The site on this target, a Roadblock/LAMTOR2 domain-containing protein from Neptunomonas, posed a mixed chemical problem. Nonpolar side chains, which favor burial, lay among charged groups and strand backbone, which are costly to bury without polar partners. An 86-residue minibinder was edited to address this surface, with each variant made from and compared with the working design, the best one up to that point. All structures and outcomes came from computational prediction and comparison of interfaces, and none was measured.

Target sequence: MSQILTKLDKLSGSECSVLFSGTKPIASSFPKDKLLYLKLGHQAFTLIFKQATKTNPDYDEAHIQIGHYRLMCYRVNDTSLFIALLPERSEIHKAQRVLRESRPLFIKMIAKLTQASDKLKPAN

Starting binder: MRRSDREYYEEWLRYAREERKNGNNVLIFILFPGDGEESDEELMLKLFKKLRKLFKKFLKKDKKAPVLFIFSSKGEEEEEEEEEEE

Modelled complex:
Amino acid sequence: MSQILTKLDKLSGSECSVLFSGTKPIASSFPKDKLLYLKLGHQAFTLIFKQATKTNPDYDEAHIQIGHYRLMCYRVNDTSLFIALLPERSEIHKAQRVLRESRPLFIKMIAKLTQASDKLKPAN
Amino acid sequence: MRRSDREYYEEWLRYAREERKNGNNVLIFILFPGDGEESDEELMLKLFKKLRKLFKKFLKKDKKAPVLFIFSSKGEEEEEEEEEEE
Repeated sequence: MSQILTKLDKLSGSECSVLFSGTKPIASSFPKDKLLYLKLGHQAFTLIFKQATKTNPDYDEAHIQIGHYRLMCYRVNDTSLFIALLPERSEIHKAQRVLRESRPLFIKMIAKLTQASDKLKPAN
Repeated sequence: MRRSDREYYEEWLRYAREERKNGNNVLIFILFPGDGEESDEELMLKLFKKLRKLFKKFLKKDKKAPVLFIFSSKGEEEEEEEEEEE
């Protein structure tokens, strides 16, 4: 699953990315030296979408620019977020197109990875 | 705001206006570092504080997307209500 994100990173121009289900990063290409962006980004986007969807439930994309990096986040469903870390000189329109078109992939990955995790021991 | 920051800000404004024309529901937050050498963690903590203040206002507004919010990490707090609706 992380190989899928690494391929997607090459297409979008992101340095790394992560797919969250709830608070759990179920797939990630984030290296250790970028984990701060992953952790704080997830907290920030969770807050952003929790509040923003109260006024407009259609909000499904958010960007945070901090320092030399841009975090792009896509709300896949009510509990799942995809976050990409891009350098400041990225082609934003290209990344946006690639990541928006990847929504069906994110849905498939979430279903596959959360089912595998939940059914590792199908004893209930 | 620095001269290169102004050019970067203007590029972001153009981007936000184009997203609005396309009817996209996009939220954009920009945090410029101040003149100090703040760590990324310090910048992110400041972002959380600004987001909390912003969402008190945001919850009271019925605004269309996209919405652009720009923050400075300087000691002078600027509340950016630069919403590109018109």

The starting binder could not be placed on the target with confidence.

## Variant 1: position 15

Y15F scored far above the starting design and became the working design. The binder now had a credible placement, with Phe15, in its first helix, resting against the target's His63, Ile92, His93 and Gln96. Phenylalanine is tyrosine without the hydroxyl, so the edit may have spared the cost of burying a polar group. The old contacts were too uncertain to confirm this.

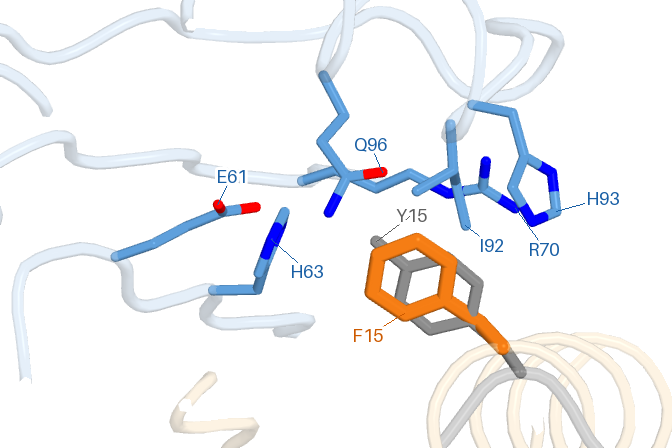
Y15F near target His63, Ile92, His93 and Gln96, with the old side chain gray, the new one orange and target residues blue. Here and below, any dashes link polar atoms that lie close in one sampled model; a bond that most other predictions lack is treated as absent in the text.

## Variant 2: positions 47 and 48

L47F+F48M scored above the working design, and both edits were kept. In the binder's second helix, Leu47 had leaned on target Ile64, whereas Phe47 only grazed Ala44 and Ile64. Met48 retained the old ring's contacts with target Gln43 and Ala44 and added Leu40. A flexible chain may have followed the target helix more easily, but neither edit was tested alone. Elsewhere, binder Leu31 reached target Ile64, while Glu11 lost its salt bridge to target Arg70.

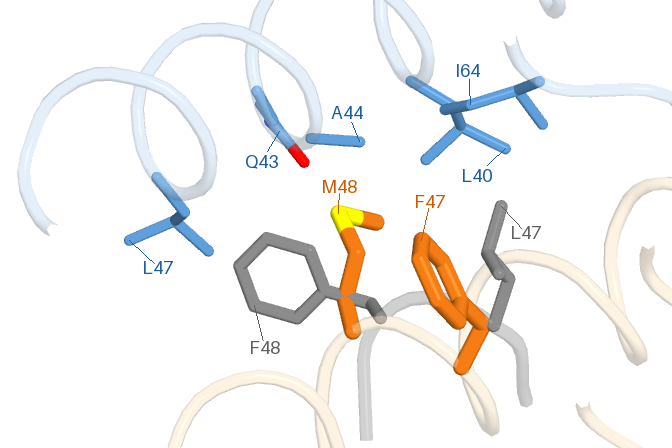
L47F+F48M with target Leu40, Gln43, Ala44, Leu47 and Ile64.

## Variant 3: position 68

With L68I, the variant scored above the working design and replaced it. Neither side chain, on the binder's second strand, held a lasting contact with the target. However, binder Glu11 regained target Arg70 and Ile92, and binder Tyr8 switched its hydrogen bond from target Gln65 back to Glu88. Isoleucine's β-branched shape suits strands, so the benefit may have come indirectly through the binder's fold.

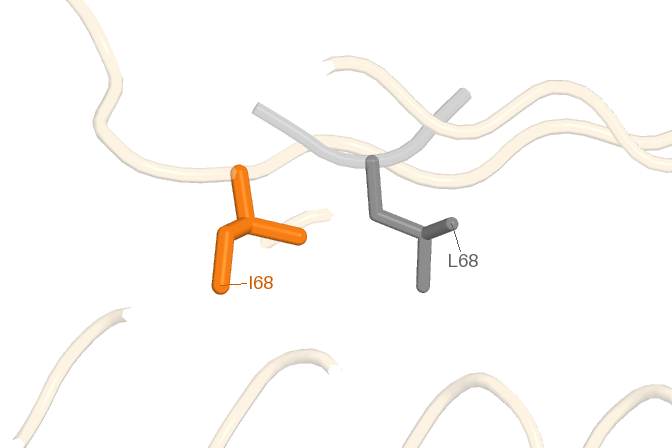
L68I, with the old binder overlaid on the new pose and no target residue close enough to draw.

## Variant 4: position 27

L27Y scored far below the working design and was dropped. Leu27, on the binder's first strand, had nestled against target Tyr59 and Ala62 while its backbone hydrogen-bonded to Glu61 and His63, as paired strands do in a sheet. Tyr27 kept only Tyr59, and the binder moved. The ring probably fitted poorly in the space that let the backbones meet.

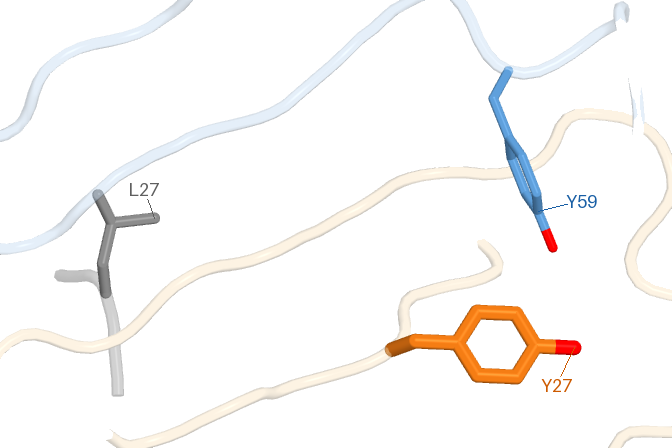
L27Y beside target Tyr59, with the old binder overlaid on the new pose.

## Variant 5: positions 27 and 51

The pair L27Q+L51I also scored far below the working design and was discarded. The binder took up a different position, in which Gln27 hydrogen-bonded to target Tyr59 but lacked leucine's nonpolar contacts and strand pairing. In the second helix, Leu51 had touched target Leu47 and Ile48, whereas Ile51 met Ala44 and Leu47. A polar amide at 27 was a plausible cause, though Ile51 could have contributed.

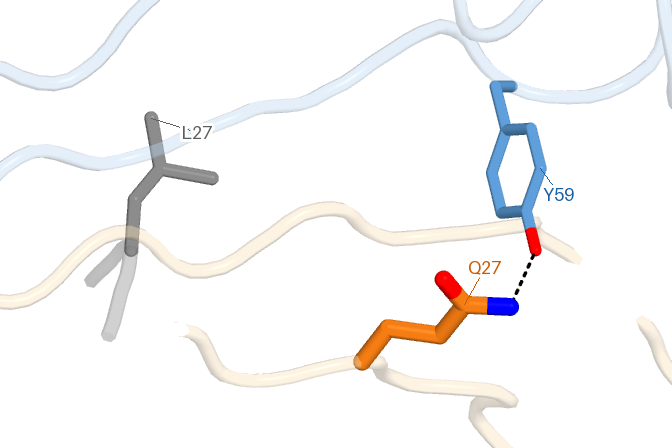
L27Q beside target Tyr59, with the old binder overlaid on the new pose.

## Variant 6: positions 8 and 30

Y8F+I30A scored far below the working design, which was retained. No reliable placement remained. Binder Tyr8, in the first helix, had lain against target Gln65, Glu88 and Arg89 and hydrogen-bonded to Glu88, while Ile30, on the first strand, had touched Gln65. The edits removed both a hydroxyl that had a partner and much of a strand side chain, and their effects could not be separated.

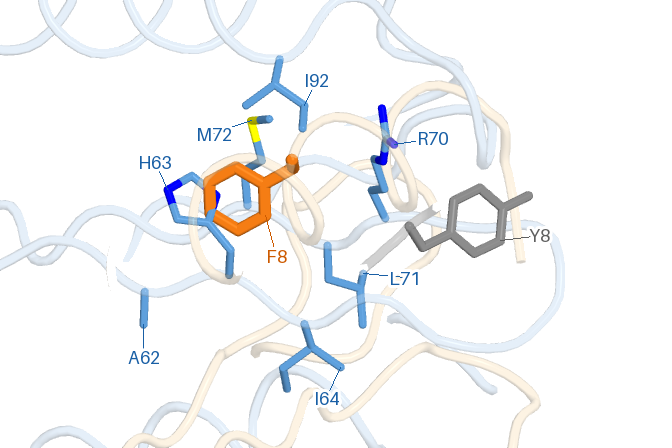
Y8F overlaid on the earlier design's pose, with target residues including His63, Arg70 and Ile92.

## Variant 7: positions 11 and 29

E11I+F29Y was rejected after scoring far below the working design. Binder Glu11 had formed a salt bridge with target Arg70 and touched Ile92. Binder Phe29 had covered target Ile48 and Ile64 and paired its backbone with His63 and Gln65. The binder docked differently, and neither new residue held a contact. Losing a matched charge or bringing a hydroxyl to a nonpolar patch could each have been responsible.

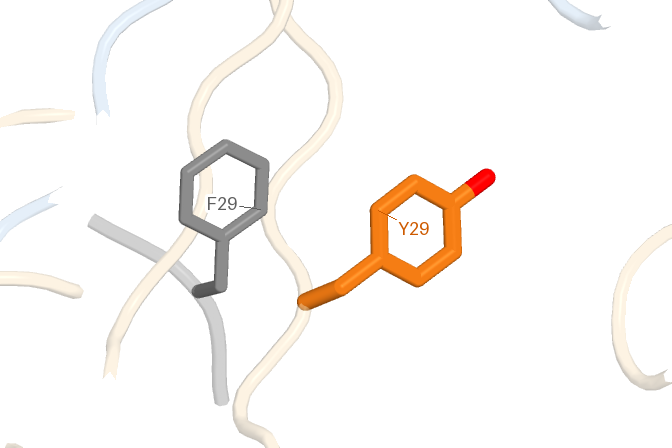
F29Y, with the old binder overlaid on the new pose and no target residue within drawing range.

## Variant 8: positions 45 and 66

L45M+P66R scored below the working design and was not kept. Leu45, in the binder's second helix, had touched target Leu40, a contact that Met45 did not sustain. Position 66, on the second strand, stayed clear of the target as either proline or arginine. The lost leucine contact may have mattered, as may the removal of proline's backbone constraint.

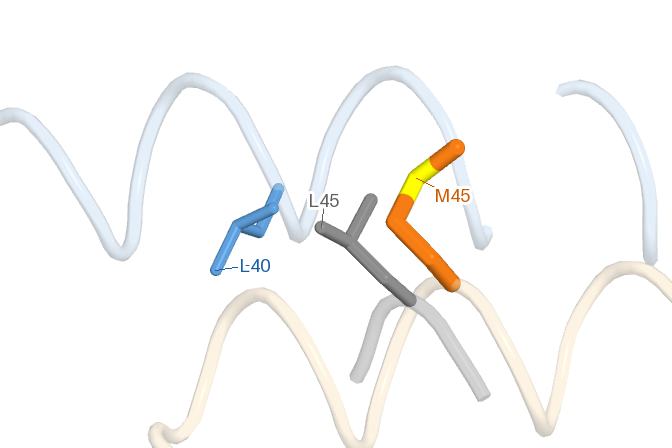
L45M beside target Leu40.

## Variant 9: positions 27 and 44

For L27F+M44H, the score fell far below the working design's, and both edits were discarded. Binder Phe27 just brushed target Tyr59, without leucine's backbone hydrogen bonds, and the binder was displaced. Met44, in its second helix, had covered target Leu40, Ile64 and Ile66, but the more polar His44 held none of them. Although the edits were confounded, the result suggested that being nonpolar was not enough at 27.

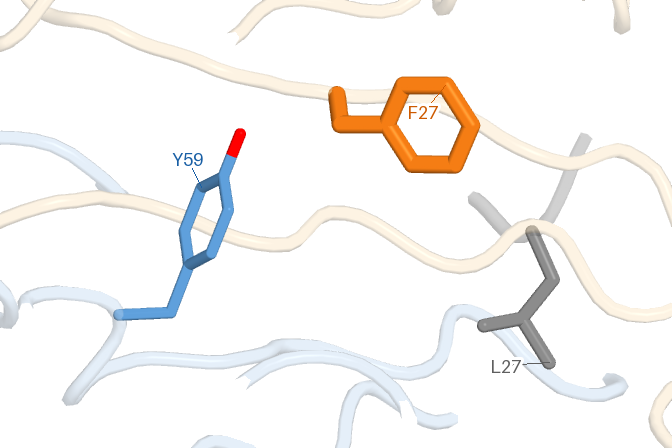
L27F beside target Tyr59, with the old binder overlaid on the new pose.

## Variant 10: position 8

Y8R on its own scored far below the working design and was set aside. Arginine might have been expected to pair with target Glu88, yet it only skimmed Gln65, giving up tyrosine's hydrogen bond and broader contact. The binder slid, and its Glu11 and Trp12 lost their polar links to target Arg70 and Gln65. A rigid ring tipped with a hydroxyl apparently suited this spot better than a flexible cation did.

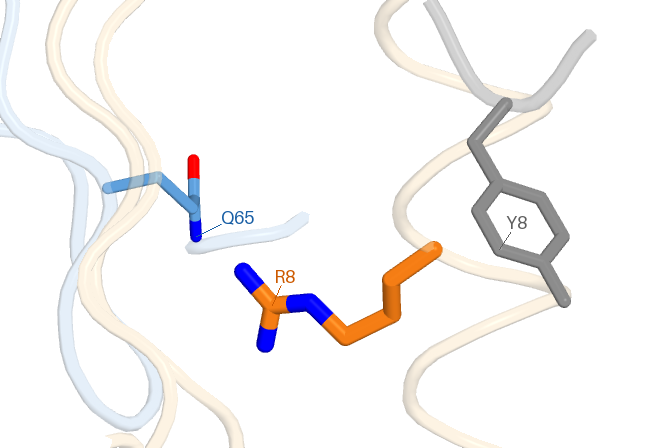
Y8R beside target Gln65, with the old binder overlaid on the new pose.

## Variant 11: positions 11 and 66

E11D+P66F scored far below the working design, so neither edit was carried forward. Binder Asp11 kept glutamate's charge but held neither target Arg70 nor Ile92, probably because it is one methylene shorter. Phe66 made marginal contact with target Tyr59, where proline had made none, and binder Trp12 lost target Gln65 and Ile92. Reach seemed to matter at 11, although the proline edit may have shared the blame.

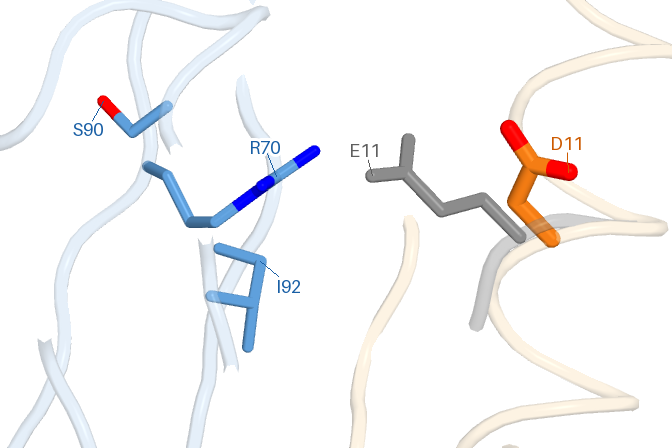
E11D with target Arg70, Ser90 and Ile92.

## Variant 12: positions 12 and 40

The variant carrying W12H+D40E scored below the working design and was dropped. Trp12, in the binder's first helix, had spanned target His63, Gln65, Arg70 and Ile92 and hydrogen-bonded to Gln65. The smaller His12 touched Gln65 and hydrogen-bonded to Arg70, which lost its salt bridge to binder Glu11. In the second helix, Glu40 kept aspartate's hydrogen bond to target Tyr37 and its contact with Ile66, but no longer lay against Tyr37. Reduced coverage at 12 seemed the likelier cause.

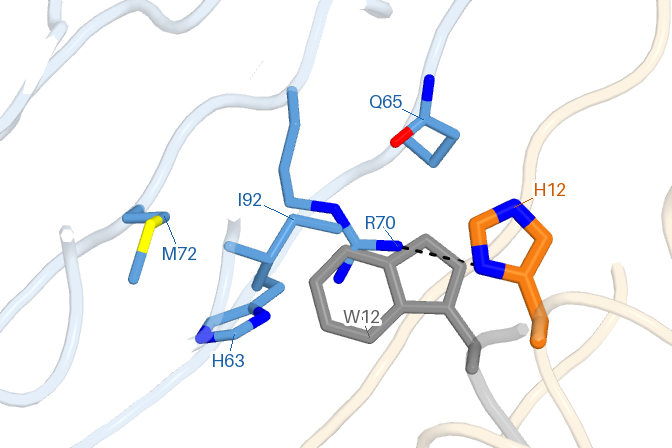
W12H with target His63, Gln65, Arg70, Met72 and Ile92.

## Variant 13: position 29

F29L scored far below the working design and was not adopted. Like phenylalanine, binder Leu29 touched target Ile48 and Ile64 and paired its backbone with His63 and Gln65. Elsewhere, binder Phe47 lost target Ile48. These contacts did not explain so large a drop, though the ring may have filled the space more completely or supported neighboring side chains.

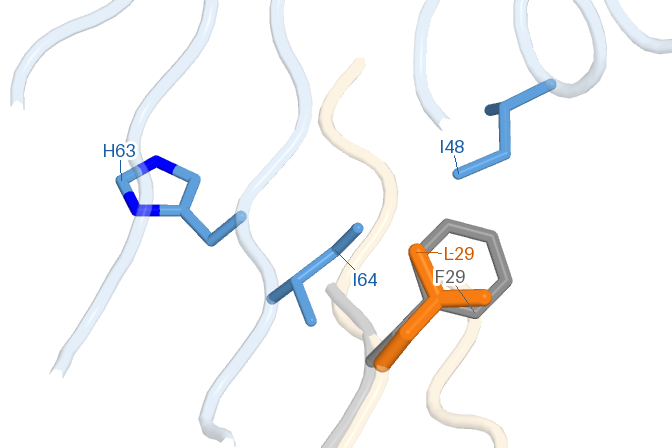
F29L with target Ile48, His63 and Ile64.

## Variant 14: position 48

M48L scored about level with the working design, so methionine stayed. Binder Leu48 kept target Gln43 and Ala44 but lost Leu47. Other contacts along the second helix were traded, with binder Phe55 reaching target Leu47 and binder Met44 leaving Ile64. This position appeared to accept either aliphatic side chain.

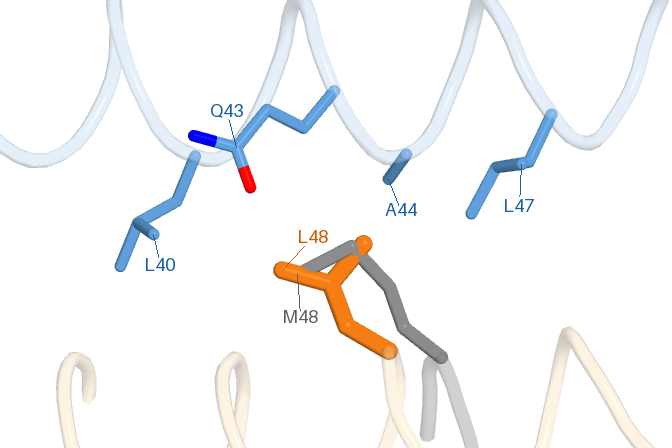
M48L with target Leu40, Gln43, Ala44 and Leu47.

## Variant 15: positions 24 and 65

N24R+A65G scored above the working design and took its place. Both edits lay in binder loops. Asn24 had scarcely reached target Arg100, whereas Arg24 lay against it despite their like charges, and binder Glu19 lost its salt bridge to Arg100. Ala65 had grazed target Tyr59, whereas Gly65 formed a backbone hydrogen bond to it. Glycine's flexibility may have allowed that bond, and arginines can stack, but neither edit could be credited alone.

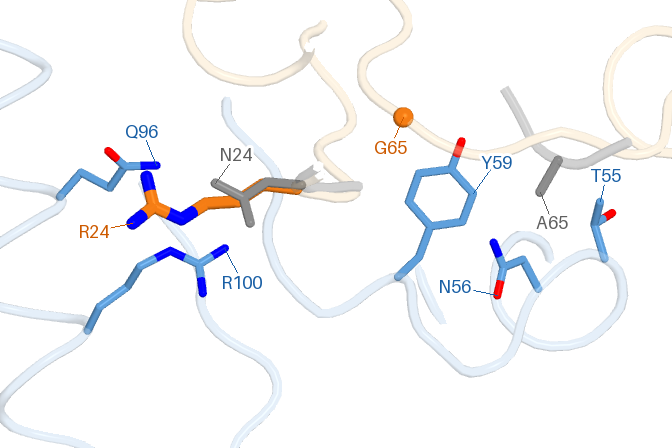
N24R+A65G with target Thr55, Asn56, Tyr59, Gln96 and Arg100.

## Variant 16: positions 8 and 12

Y8I+W12K scored below the working design and was discarded. Neither new binder residue stayed in contact, so the aromatic rings' hydrogen bonds to target Glu88 and Gln65 disappeared along with the surface they had covered. Binder Phe15 also left target His63 and Ile92, and Glu19 replaced Glu11 as the partner of target Arg70. The two rings had probably helped hold the first helix in position.

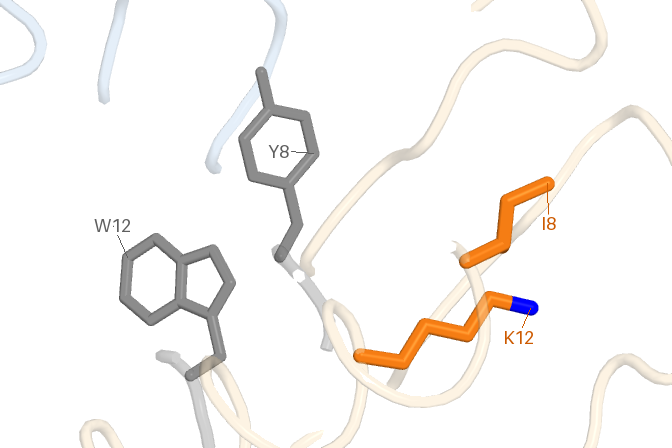
Y8I+W12K, with the old binder overlaid on the new pose and no target residue near enough to draw.

## Variant 17: positions 27 and 58

With L27Q+F58N, the score was far below the working design's, and the variant was rejected. The binder's placement became uncertain. Phe58, in its second helix, had made no lasting target contact, though it may have supported the fold. Leu27 had supplied strand pairing and contact with target Tyr59 and Ala62, making its loss the likelier cause, in line with the earlier edits there.

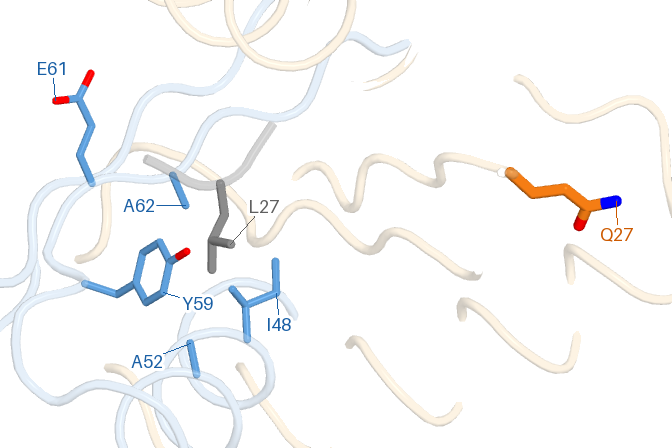
L27Q overlaid on the earlier design's pose, with target Ile48, Ala52, Tyr59, Glu61 and Ala62.

## Variant 18: position 70

I70F scored roughly even with the working design and was not kept. Neither residue, on the binder's second strand, engaged the target persistently. The larger ring was apparently tolerated without adding to the interface.

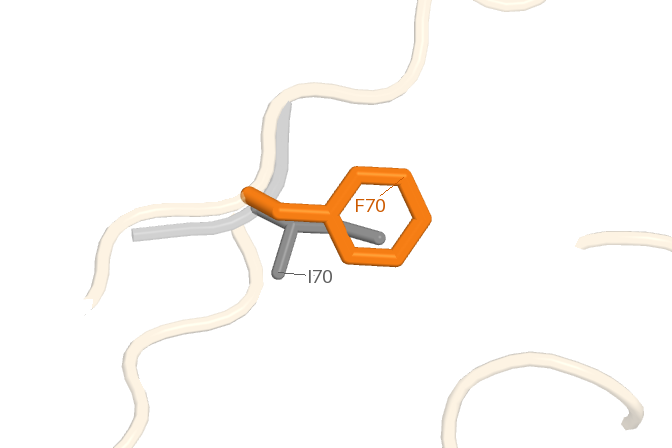
I70F, with no target residue close enough to draw.

## Variant 19: position 22

N22E left the score essentially unchanged, and the working design kept asparagine. Neither side chain, in the binder's first helix, maintained a target contact. The added negative charge found no steady partner, which probably explained the lack of effect.

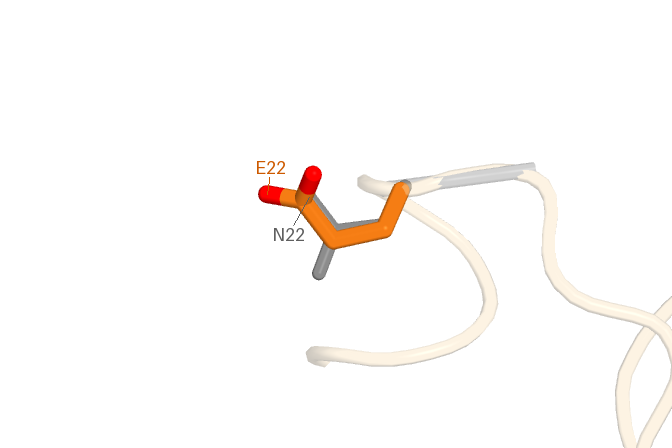
N22E, with no target residue within drawing range.

## What the predictions favored

The best design overall was variant 15, carrying Y15F+N24R+L47F+F48M+A65G+L68I. It scored far above the start, and its interface was predicted with confidence.

Final binder: MRRSDREYYEEWLRFAREERKNGRNVLIFILFPGDGEESDEELMLKFMKKLRKLFKKFLKKDKKGPVIFIFSSKGEEEEEEEEEEE

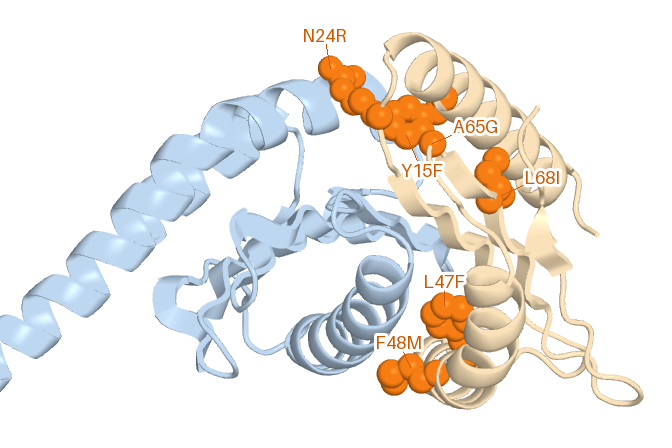
The final complex, with the target pale blue, the binder pale orange and side chains that differ from the start as orange spheres.

The predictions favored a binder strand paired with the target backbone at Glu61, His63 and Gln65, through binder Leu27, Phe29 and Leu31. Position 27 was best served by leucine against target Tyr59 and Ala62, and position 29 by phenylalanine over Ile48 and Ile64.

On the first helix, they favored binder Phe15 against target His63, Ile92 and His93, with Tyr8 and Trp12 supplying rings that also hydrogen-bonded to target Glu88 and Gln65. Position 11 called for an acid long enough to reach target Arg70. On the second helix, they favored nonpolar side chains, including Met44, Leu45 and methionine or leucine at 48, over the target surface from Leu40 to Ile48. Binder Ile68 helped without direct contact, and Arg24 with Gly65 helped as a pair.

The changes to avoid were rings or an amide at binder position 27, a smaller or hydroxylated side chain at 29, a shorter or uncharged one at 11, tyrosine at 15, and replacement of Tyr8 or Trp12. Several of these were tested only alongside other edits, and all remained predictions rather than measurements of binding.